A binder for this site on the putative nodulation protein NolR has to cover greasy leucine and valine side chains while also accommodating the charged residues and polar backbone groups scattered among them. Burying nonpolar surface usually pays, but any polar group stripped of its water needs a good partner in return.

Target sequence: MANPVRLKILSIISNEEIRVSELGERLEISQSALSQHLSILREGGLVVTRREAQSIFYSTGHPGVLKLLRSLKDIYAVPMSE

Starting binder, a 121-residue nanobody (VHH): QVQLVESGGGLVQAGGSLRLSCAASGFTFSGKNVYWYRQAPGKEREWVAAINEELISSRYADSVKGRFTISRDNAKNTVYLQMNSLKPEDTAVYYCNVKDWTESNLVYDYWGQGTQVTVSA

Computed backbone of the complex, before any changes:
């Protein structure tokens, strides 16, 4: 979870369901690098997949992931001048 | 027992509007991601829209952006899909979906039985 790429993956797929090929394009990483990241997330139980024909789609609604992403969003939204 | 029941489908002319509802029982939408999917005849089921209460966000498939709006009413335990500017290619059975995450790695996948939307040219 502490990997920046995996956090970005979770951020994207927490808001939408996306095909693996499109996810790789959006992240601008190789298919093999993406596959390794997705495997770690699947083994951790943080994501779900849906297979349709020859496409695999990813999404997440994991409560811990959503709370983590919300906390990160709140941290960066808080002004540091105080 | 969890049940999701879609309603509001029907026949409408191109350019028209429909509002779909998904009512839940045995389960609350509060704090959950809720999804709409659709399946056209001879095609595979595709994601249409999602609403995320925790992140306060809504997202849409490119094919429906600007025309469809997902919303929720937690007091009625209901999620809506407002569909405007309908096109014949929007013809499909529309499904409401929730993935209910247990404490660890179990996910229960709940689907409604669907509501038919038919858009005539």
């Amino acid at each position: 979870m502490a990997n920046p790429v995996r956090l970005k993956i979770l951020s994207i797929i927490s808001n939408e369901e996306i095909r693996v090929s499109e996810l790789g394009e959006r992240l601008e990483i190789s298919q093999s690098a993406l596959s390794q990241h997705l495997s770690i997330l699947r083994e951790g139980g943080l994501v779900v997949t849906r297979r349709e024909a020859q496409s695999i789609f990813y999404s997440t609604g994991h409560p811990g992931v959503l709370k983590l992403l919300r906390s990160l969003k709140d941290i960066y939204a808080v002004p540091m001048s105080e | 027992q969890v049940q999701l029941v879609e309603s509001g489908g029907g026949l409408v002319q191109a350019g028209g509007s429909l509002r779909l509802s998904c009512a839940a029982s045995g389960f609350t939408f509060s704090g959950k991601n809720v999804y709409w999917y659709r399946q056209a005849p001879g095609k595979e089921r595709e994601w249409v829209a999602a609403i995320n209460e925790e992140l306060i966000s809504s997202r849409y498939a490119d094919s429906v952006k600007g025309r469809f709006t997902i919303s929720r009413d937690n007091a009625k335990n209901t999620v809506y899909l407002q569909m405007n500017s309908l096109k014949p290619e929007d013809t499909a059975v529309y499904y409401c979906n929730v993935k209910d995450w247990t404490e660890s790695n179990l996910v229960y996948d709940y689907w409604g039985q669907g509501t038919q939307v038919t858009v005539s040219a």

Numbering runs sequentially along each chain and follows no antibody scheme. The structures and binding effects are all computed estimates that experiments would have to confirm. Each mutant carries one binder substitution and is compared with the parent sequence, meaning the best design at that point.

## Mutant 1: Glu54→Phe

The Glu54→Phe mutant, in CDR2, is predicted to be a worse binder than the parent sequence. Glu54 lies against the target's helical Leu66, Lys67 and Arg70, and its backbone hydrogen-bonds to Arg70. The mutant cannot be placed reliably on the target, so there are no new contacts to explain the loss.

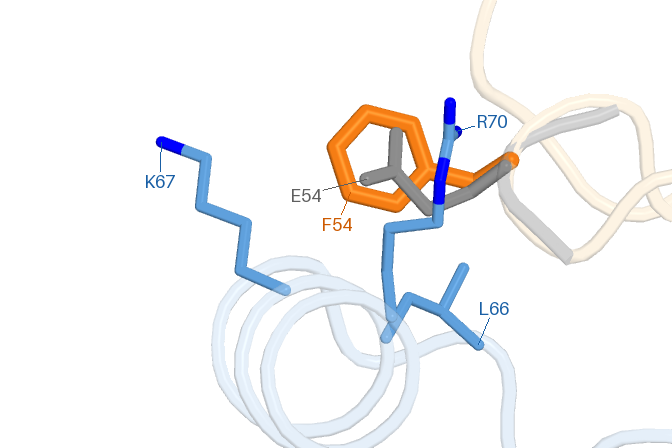
Glu54→Phe beside target Leu66, Lys67 and Arg70, with the old side chain gray, the new one orange and target residues blue. The close-ups each come from a single predicted structure, whose polar contacts are dashed; only those that persist from model to model count as bonds in the text.

## Mutant 2: Asn33→Val

With Asn33→Val in CDR1, the binder is modelled to engage the target far more strongly than the parent sequence does. Asn33 hydrogen-bonds to the backbone of target Ser14 and Thr60. Valine only grazes those residues, Gly61 and Leu66, while binder Tyr35 gains contact with target Ser59. Possibly the amide's hydrogen bonds do not repay the cost of taking it out of water. Val33 is carried forward.

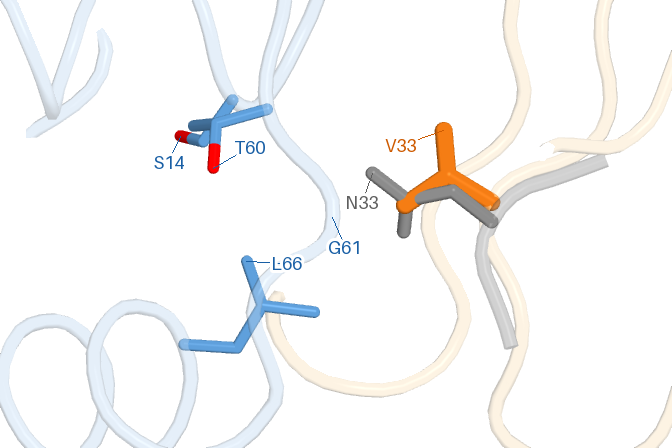
Asn33→Val with target Ser14, Thr60, Gly61 and Leu66.

## Mutant 3: Asn105→Gln

Predicted binding of the CDR3 mutant Asn105→Gln parallels that of the parent sequence. Asn105 hydrogen-bonds to target His62, whereas the longer glutamine gives up that bond and skims Gly44 and Gly45. This suggests that the His62 bond contributes little on balance. Asn105 stays.

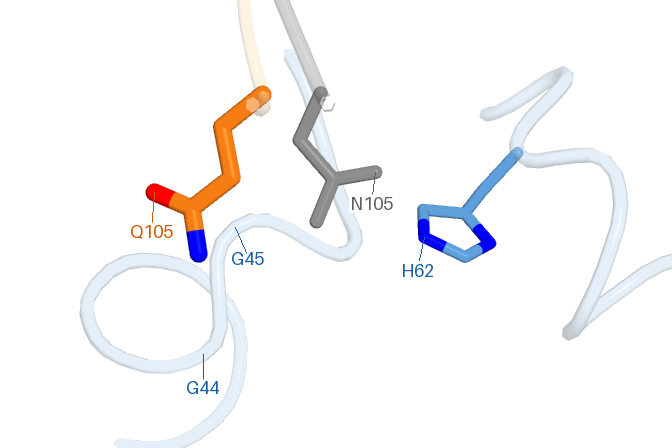
Asn105→Gln near target Gly44, Gly45 and His62.

## Mutant 4: Asn52→Asp

Asn52→Asp, in CDR2, gives a far worse predicted binder than the parent sequence. Asn52 hydrogen-bonds to the backbone of target Ser14 and rests against Leu66, but aspartate makes only glancing contact with Ser14, Asn15 and Leu66. Although similar in shape, it cannot donate a hydrogen bond, and it probably leaves a charge poorly compensated beside a backbone carbonyl and a leucine. Asn52 is retained.

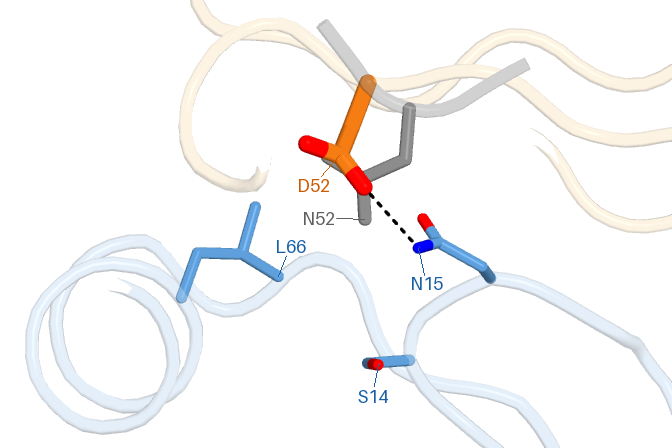
Asn52→Asp with target Ser14, Asn15 and Leu66.

## Mutant 5: Glu54→Tyr

The Glu54→Tyr mutant is expected to engage the target less strongly than the parent sequence. In this parent, Glu54 leans on target Leu66. Tyrosine reaches Lys67 and Arg70 as well and keeps the backbone hydrogen bond to Arg70, so the contacts alone do not explain the drop. Since phenylalanine also loses, an aromatic ring may be too bulky to sit comfortably here. The substitution is dropped.

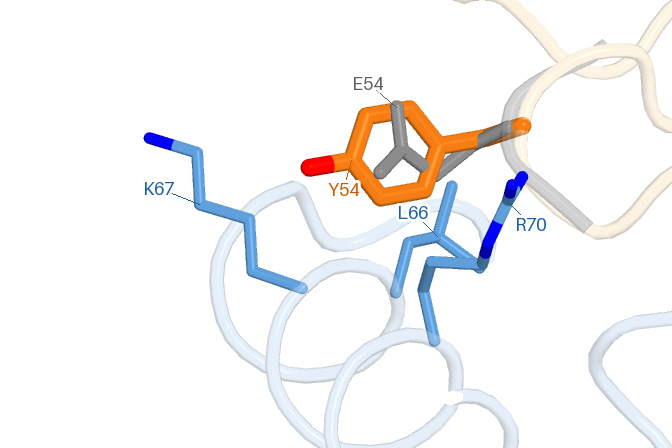
Glu54→Tyr beside target Leu66, Lys67 and Arg70.

## Mutant 6: Leu55→Thr

In computed binding, Leu55→Thr in CDR2 underperforms the parent sequence. Leu55 nestles against Leu66, Leu69 and Arg70 on the target helix, with a backbone hydrogen bond to Lys73. Threonine keeps the Leu69 and Lys73 interactions but loses the other two. It hydrogen-bonds to target Asn15, as binder Asn52 now does, and binder Val33 meets Leu66. These gains apparently cannot replace leucine's nonpolar coverage, and Leu55 stays.

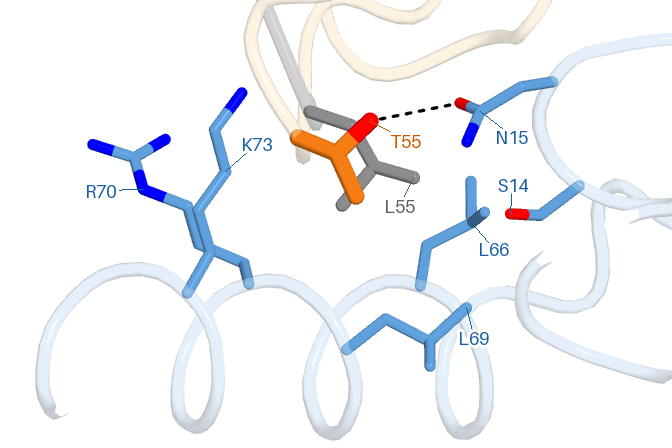
Leu55→Thr among target Asn15, Leu66, Leu69, Arg70 and Lys73.

## Mutant 7: Leu55→Tyr

The Leu55→Tyr mutant is predicted to be a much worse binder than the parent sequence. Tyrosine contacts target Asn15, Leu69 and Arg70, but the Leu66 contact and the backbone hydrogen bond to Lys73 both disappear. Losing a backbone bond through a side-chain change suggests that the large ring displaces the loop. Leucine is kept.

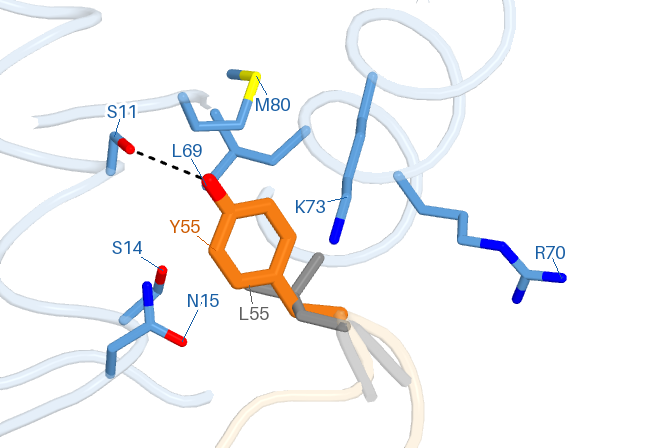
Leu55→Tyr among target Asn15, Leu69, Arg70 and Lys73.

## Mutant 8: Glu54→Val

With Glu54→Val, the binder is computed to engage the target more strongly than the parent sequence does. Valine preserves the contact with target Leu66 and the backbone bond to Arg70, and both it and binder Ile56 now lie against Arg70. A compact, branched hydrocarbon plausibly suits the leucine and the aliphatic stem of the arginine better than a carboxylate or a ring does. Val54 joins the parent sequence.

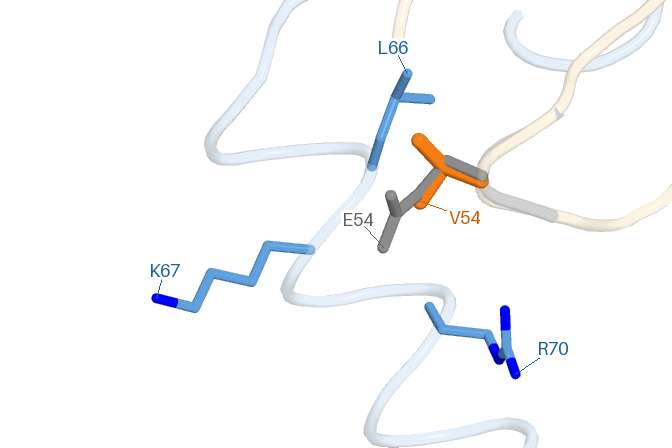
Glu54→Val beside target Leu66, Lys67 and Arg70.

## Mutant 9: Trp101→Leu

Predicted binding of Trp101→Leu, in CDR3, falls far short of the parent sequence. Trp101 spreads across target Val47, Val48 and the stretch from Thr60 to Pro63, and hydrogen-bonds to the Gly45 backbone. The mutant yields no trustworthy bound structure, so the reason is conjecture, but leucine has neither the broad face of the indole nor its NH donor. Trp101 remains.

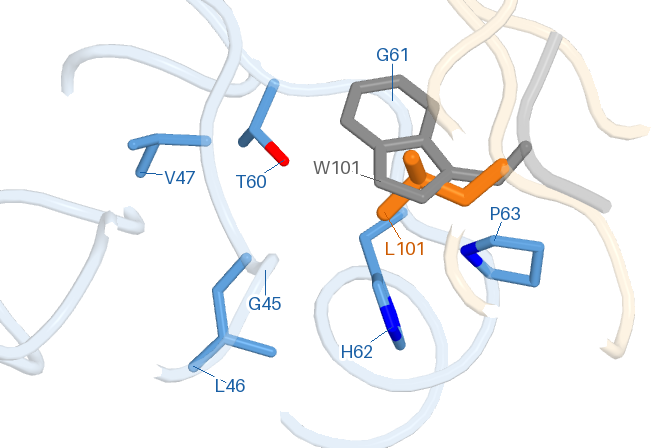
Trp101→Leu with target Gly45, Val47, Thr60, His62 and Pro63.

## Mutant 10: Val54→Ala

Val54→Ala makes a far worse modelled binder than the parent sequence. Alanine still touches target Leu66 and keeps the backbone bond to Arg70, but loses valine's packing against that arginine. Elsewhere, binder Glu44 forms a salt bridge with target Arg19, and binder Arg59 forms one with target Glu16 while nearing the like-charged Arg26. Position 54 seems to have a size window, with a methyl too small and a ring too large. Val54 is retained.

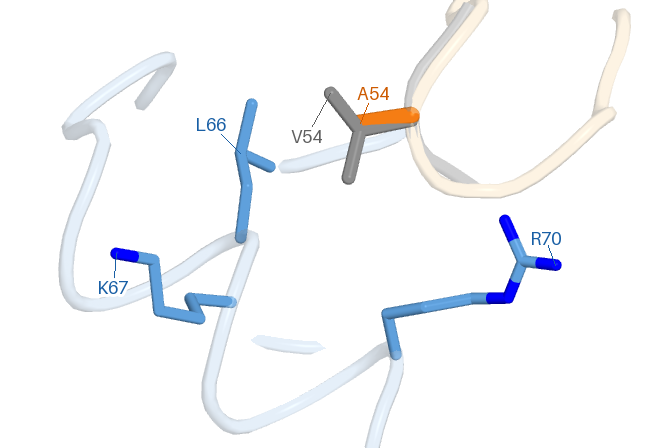
Val54→Ala beside target Leu66, Lys67 and Arg70.

## Mutant 11: Ile56→Asp

The CDR2 mutant Ile56→Asp is predicted to engage the target more strongly than the parent sequence. Isoleucine simply rests against target Arg70, whereas aspartate forms a salt bridge with it. The charge pairing apparently outweighs the lost contact between binder Leu55 and target Leu66. Arg70 now has a nonpolar neighbour in binder Val54 and a countercharge in Asp56, which is carried forward.

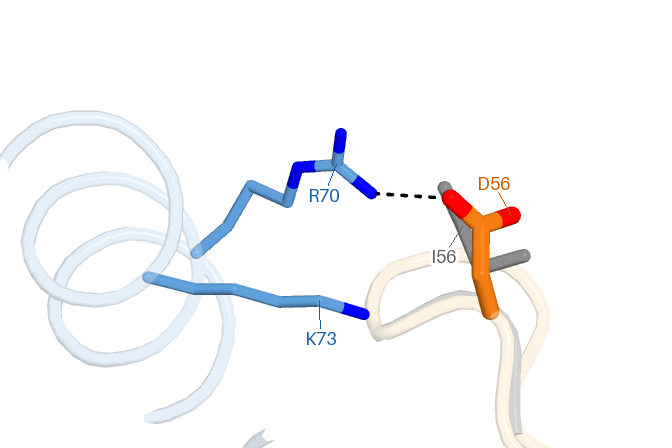
Ile56→Asp near target Arg70 and Lys73.

## Mutant 12: Ser57→Thr

Computed binding of Ser57→Thr, in CDR2, roughly matches the parent sequence. Both residues hydrogen-bond to target Asn15, and threonine adds some packing against it. The shared hydroxyl presumably does the same job in each, with no clear benefit from the extra methyl. Ser57 stays.

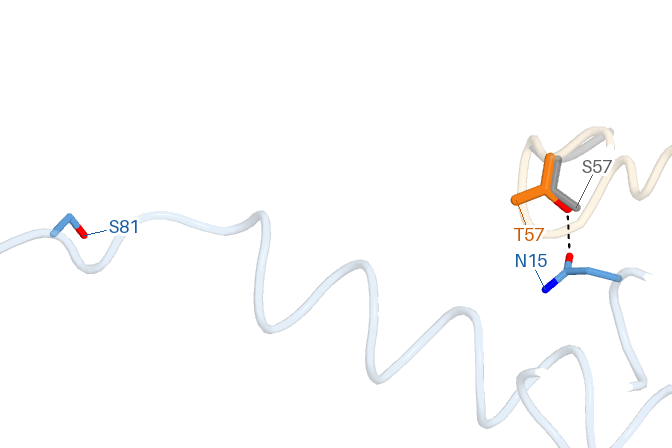
Ser57→Thr with target Asn15 and Ser81.

## Mutant 13: Thr102→Asp

The Thr102→Asp mutant, in CDR3, is expected to be about as good a binder as the parent sequence. Neither residue makes lasting contact with the target, so the new charge probably stays in water. Binder Asn105 gains a hydrogen bond to the backbone of target Gly44 without evident benefit. Thr102 is kept.

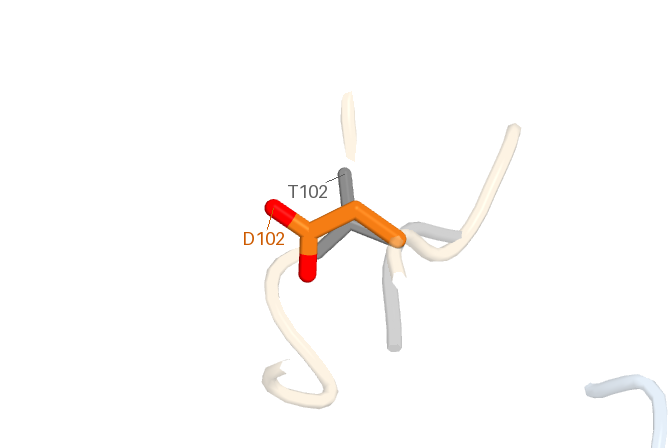
Thr102→Asp, with no target residue close enough to be drawn.

## Mutant 14: Leu55→Arg

With Leu55→Arg, the binder is modelled to engage the target far less strongly than the parent sequence does. Arginine keeps contact with target Leu69 and hydrogen-bonds to Ser11 and Ser14, but gives up leucine's Arg70 contact and the backbone bond to Lys73. The salt bridge from binder Asp56 to Arg70 also breaks. New contacts from binder Val33 and Asn52 seem a poor exchange for this hold on the helix, and Leu55 remains.

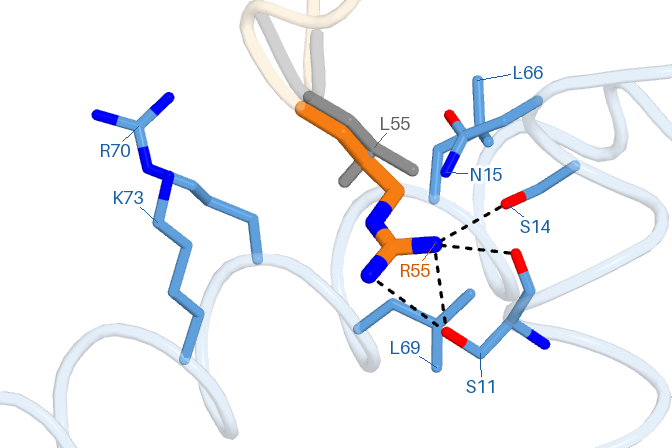
Leu55→Arg among target Ser11, Ser14, Leu69, Arg70 and Lys73.

## Mutant 15: Asp109→Val

In predicted binding, Asp109→Val in CDR3 outperforms the parent sequence. Aspartate has no persistent target contact and valine only brushes target Val48, so direct contact explains little. However, binder Tyr35 and Asn105 gain hydrogen bonds to the target backbone at Thr60 and Gly44, respectively. The substitution may help the binder settle, or remove an awkward charge near a nonpolar patch. Val109 is adopted.

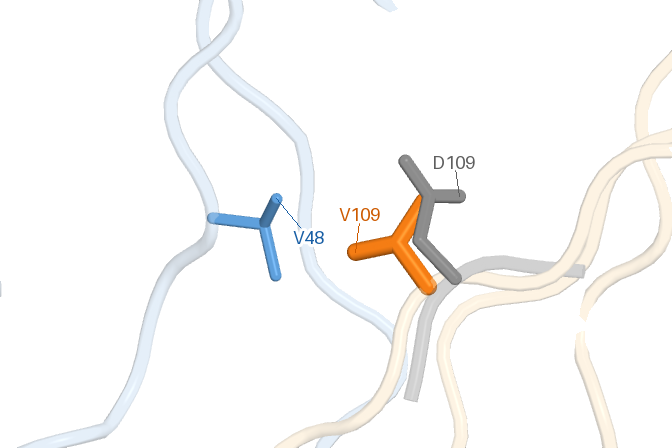
Asp109→Val near target Val48.

## Mutant 16: Gly31→Asn

Gly31→Asn, in CDR1, gives about as good a predicted binder as the parent sequence. Glycine and asparagine both make only marginal contact with target Leu66, which suggests a rim position with room for a side chain but no partner for the amide. Gly31 stays.

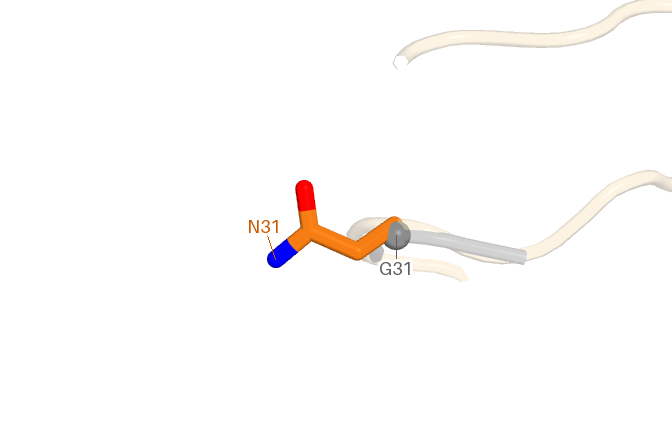
Gly31→Asn, with no target residue near enough to appear.

## Mutant 17: Gly31→Arg

The Gly31→Arg mutant is computed to engage the target about as strongly as the parent sequence. Like glycine, arginine scarcely reaches target Leu66, again pointing to a tolerant position. Binder Tyr35 loses its bond to the target's Thr60 backbone at no clear cost, so that bond alone is unlikely to be decisive. The parent sequence is unchanged.

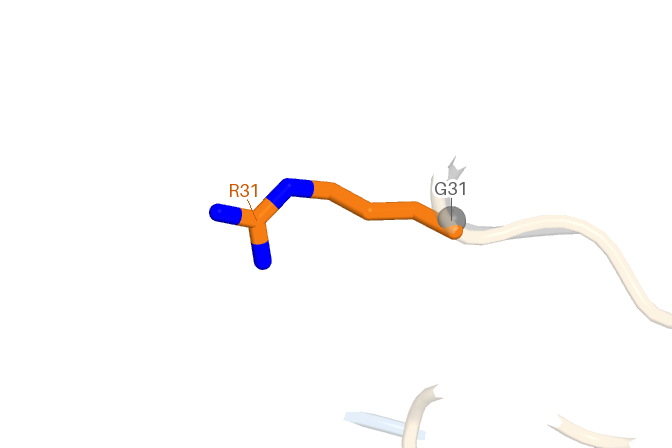
Gly31→Arg, with no target residue within drawing distance.

## Mutant 18: Trp101→Lys

Modelled binding of Trp101→Lys underperforms the parent sequence by a wide margin. Of tryptophan's target contacts, lysine keeps only His62 and Pro63. Binder Asn105 also loses its bond to target Gly44, and binder Trp111 leaves target Arg50, although binder Val33, Tyr35 and Asn52 pick up contacts. As with leucine, the likely problem is that an aliphatic chain cannot cover the surface that a flat indole does. Trp101 is retained.

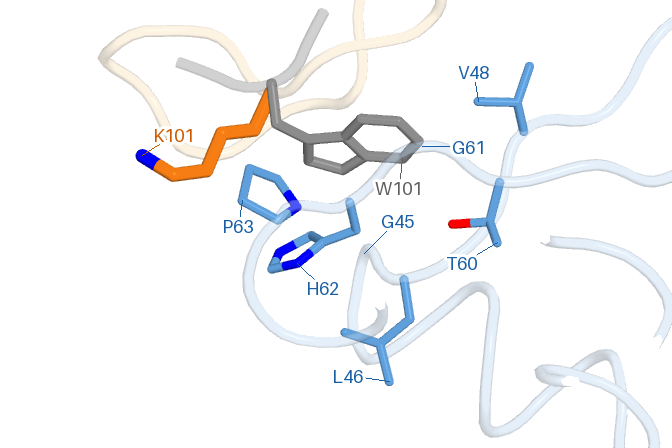
Trp101→Lys with target Gly45, Val48, Thr60, His62 and Pro63.

## Mutant 19: Val33→Gln

The Val33→Gln mutant is predicted to be a far worse binder than the parent sequence. Glutamine replaces valine's light contacts with a hydrogen bond to the target's Ser14 backbone, and binder Leu55 regains target Leu66. Meanwhile, binder Tyr35 loses its Thr60 bond, and target Arg70 loses both its packing with Val54 and its salt bridge with Asp56. Both amides fare poorly here, suggesting a cost to burying polar groups, and the longer one may also nudge CDR2 aside. Val33 stays.

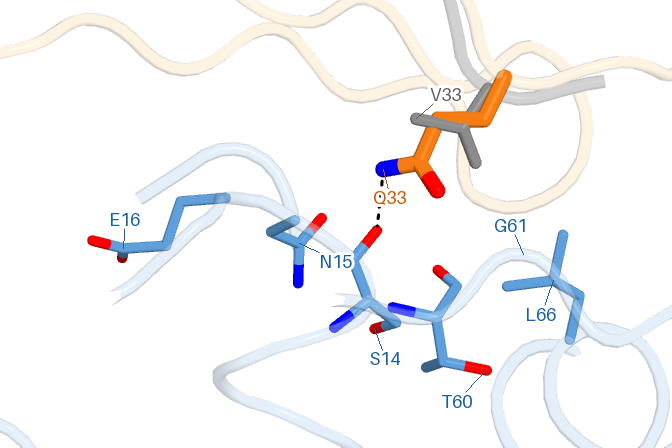
Val33→Gln with target Ser14, Thr60, Gly61 and Leu66.

## The resulting design

The best design combines Asn33→Val, Glu54→Val, Ile56→Asp and Asp109→Val, and is predicted to bind far better than the starting nanobody, with a confidently modelled interface.

Final sequence: QVQLVESGGGLVQAGGSLRLSCAASGFTFSGKVVYWYRQAPGKEREWVAAINEVLDSSRYADSVKGRFTISRDNAKNTVYLQMNSLKPEDTAVYYCNVKDWTESNLVYVYWGQGTQVTVSA

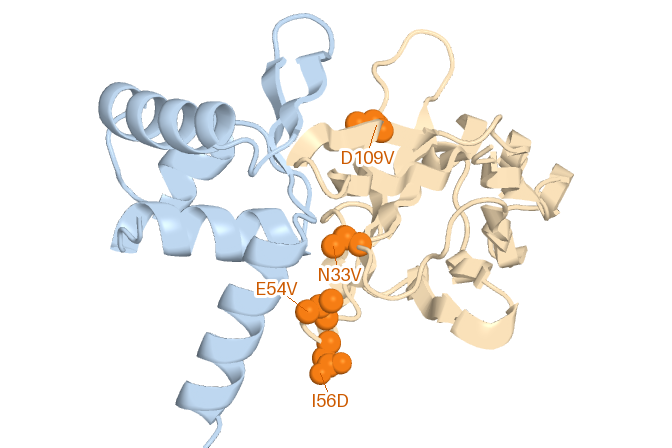
The final complex, with the target pale blue, the binder pale orange and side chains that differ from the start as orange spheres.

## What this target wants

The predictions favor two main anchors. One is binder Trp101, spanning target Val47, Val48 and Thr60 to Pro63. The other is CDR2 against the target helix bearing Leu66, Leu69 and Arg70, with a medium-sized nonpolar residue such as valine at 54, leucine at 55 and aspartate at 56 to pair with Arg70. Nearby, they favor the neutral donor Asn52 for the target's Ser14 backbone. Valine is also preferred at binder positions 33 and 109, despite making little direct contact.

The binder's framework residues Tyr37, Glu44, Arg45, Trp47 and Trp111 cover the target surface around Glu17, Arg50 and Glu52, though their preferences are untested. Binder positions 31, 57, 102 and 105 tolerate the substitutions tried, without clear gain.

In the binder, the predictions argue against amides at 33, a carboxylate at 52, alanine or aromatic rings at 54, polar or bulky residues at 55, and trading the indole at 101 for an aliphatic chain. Extra hydrogen bonds are an unreliable guide here, since several mutants gain them and still lose predicted affinity.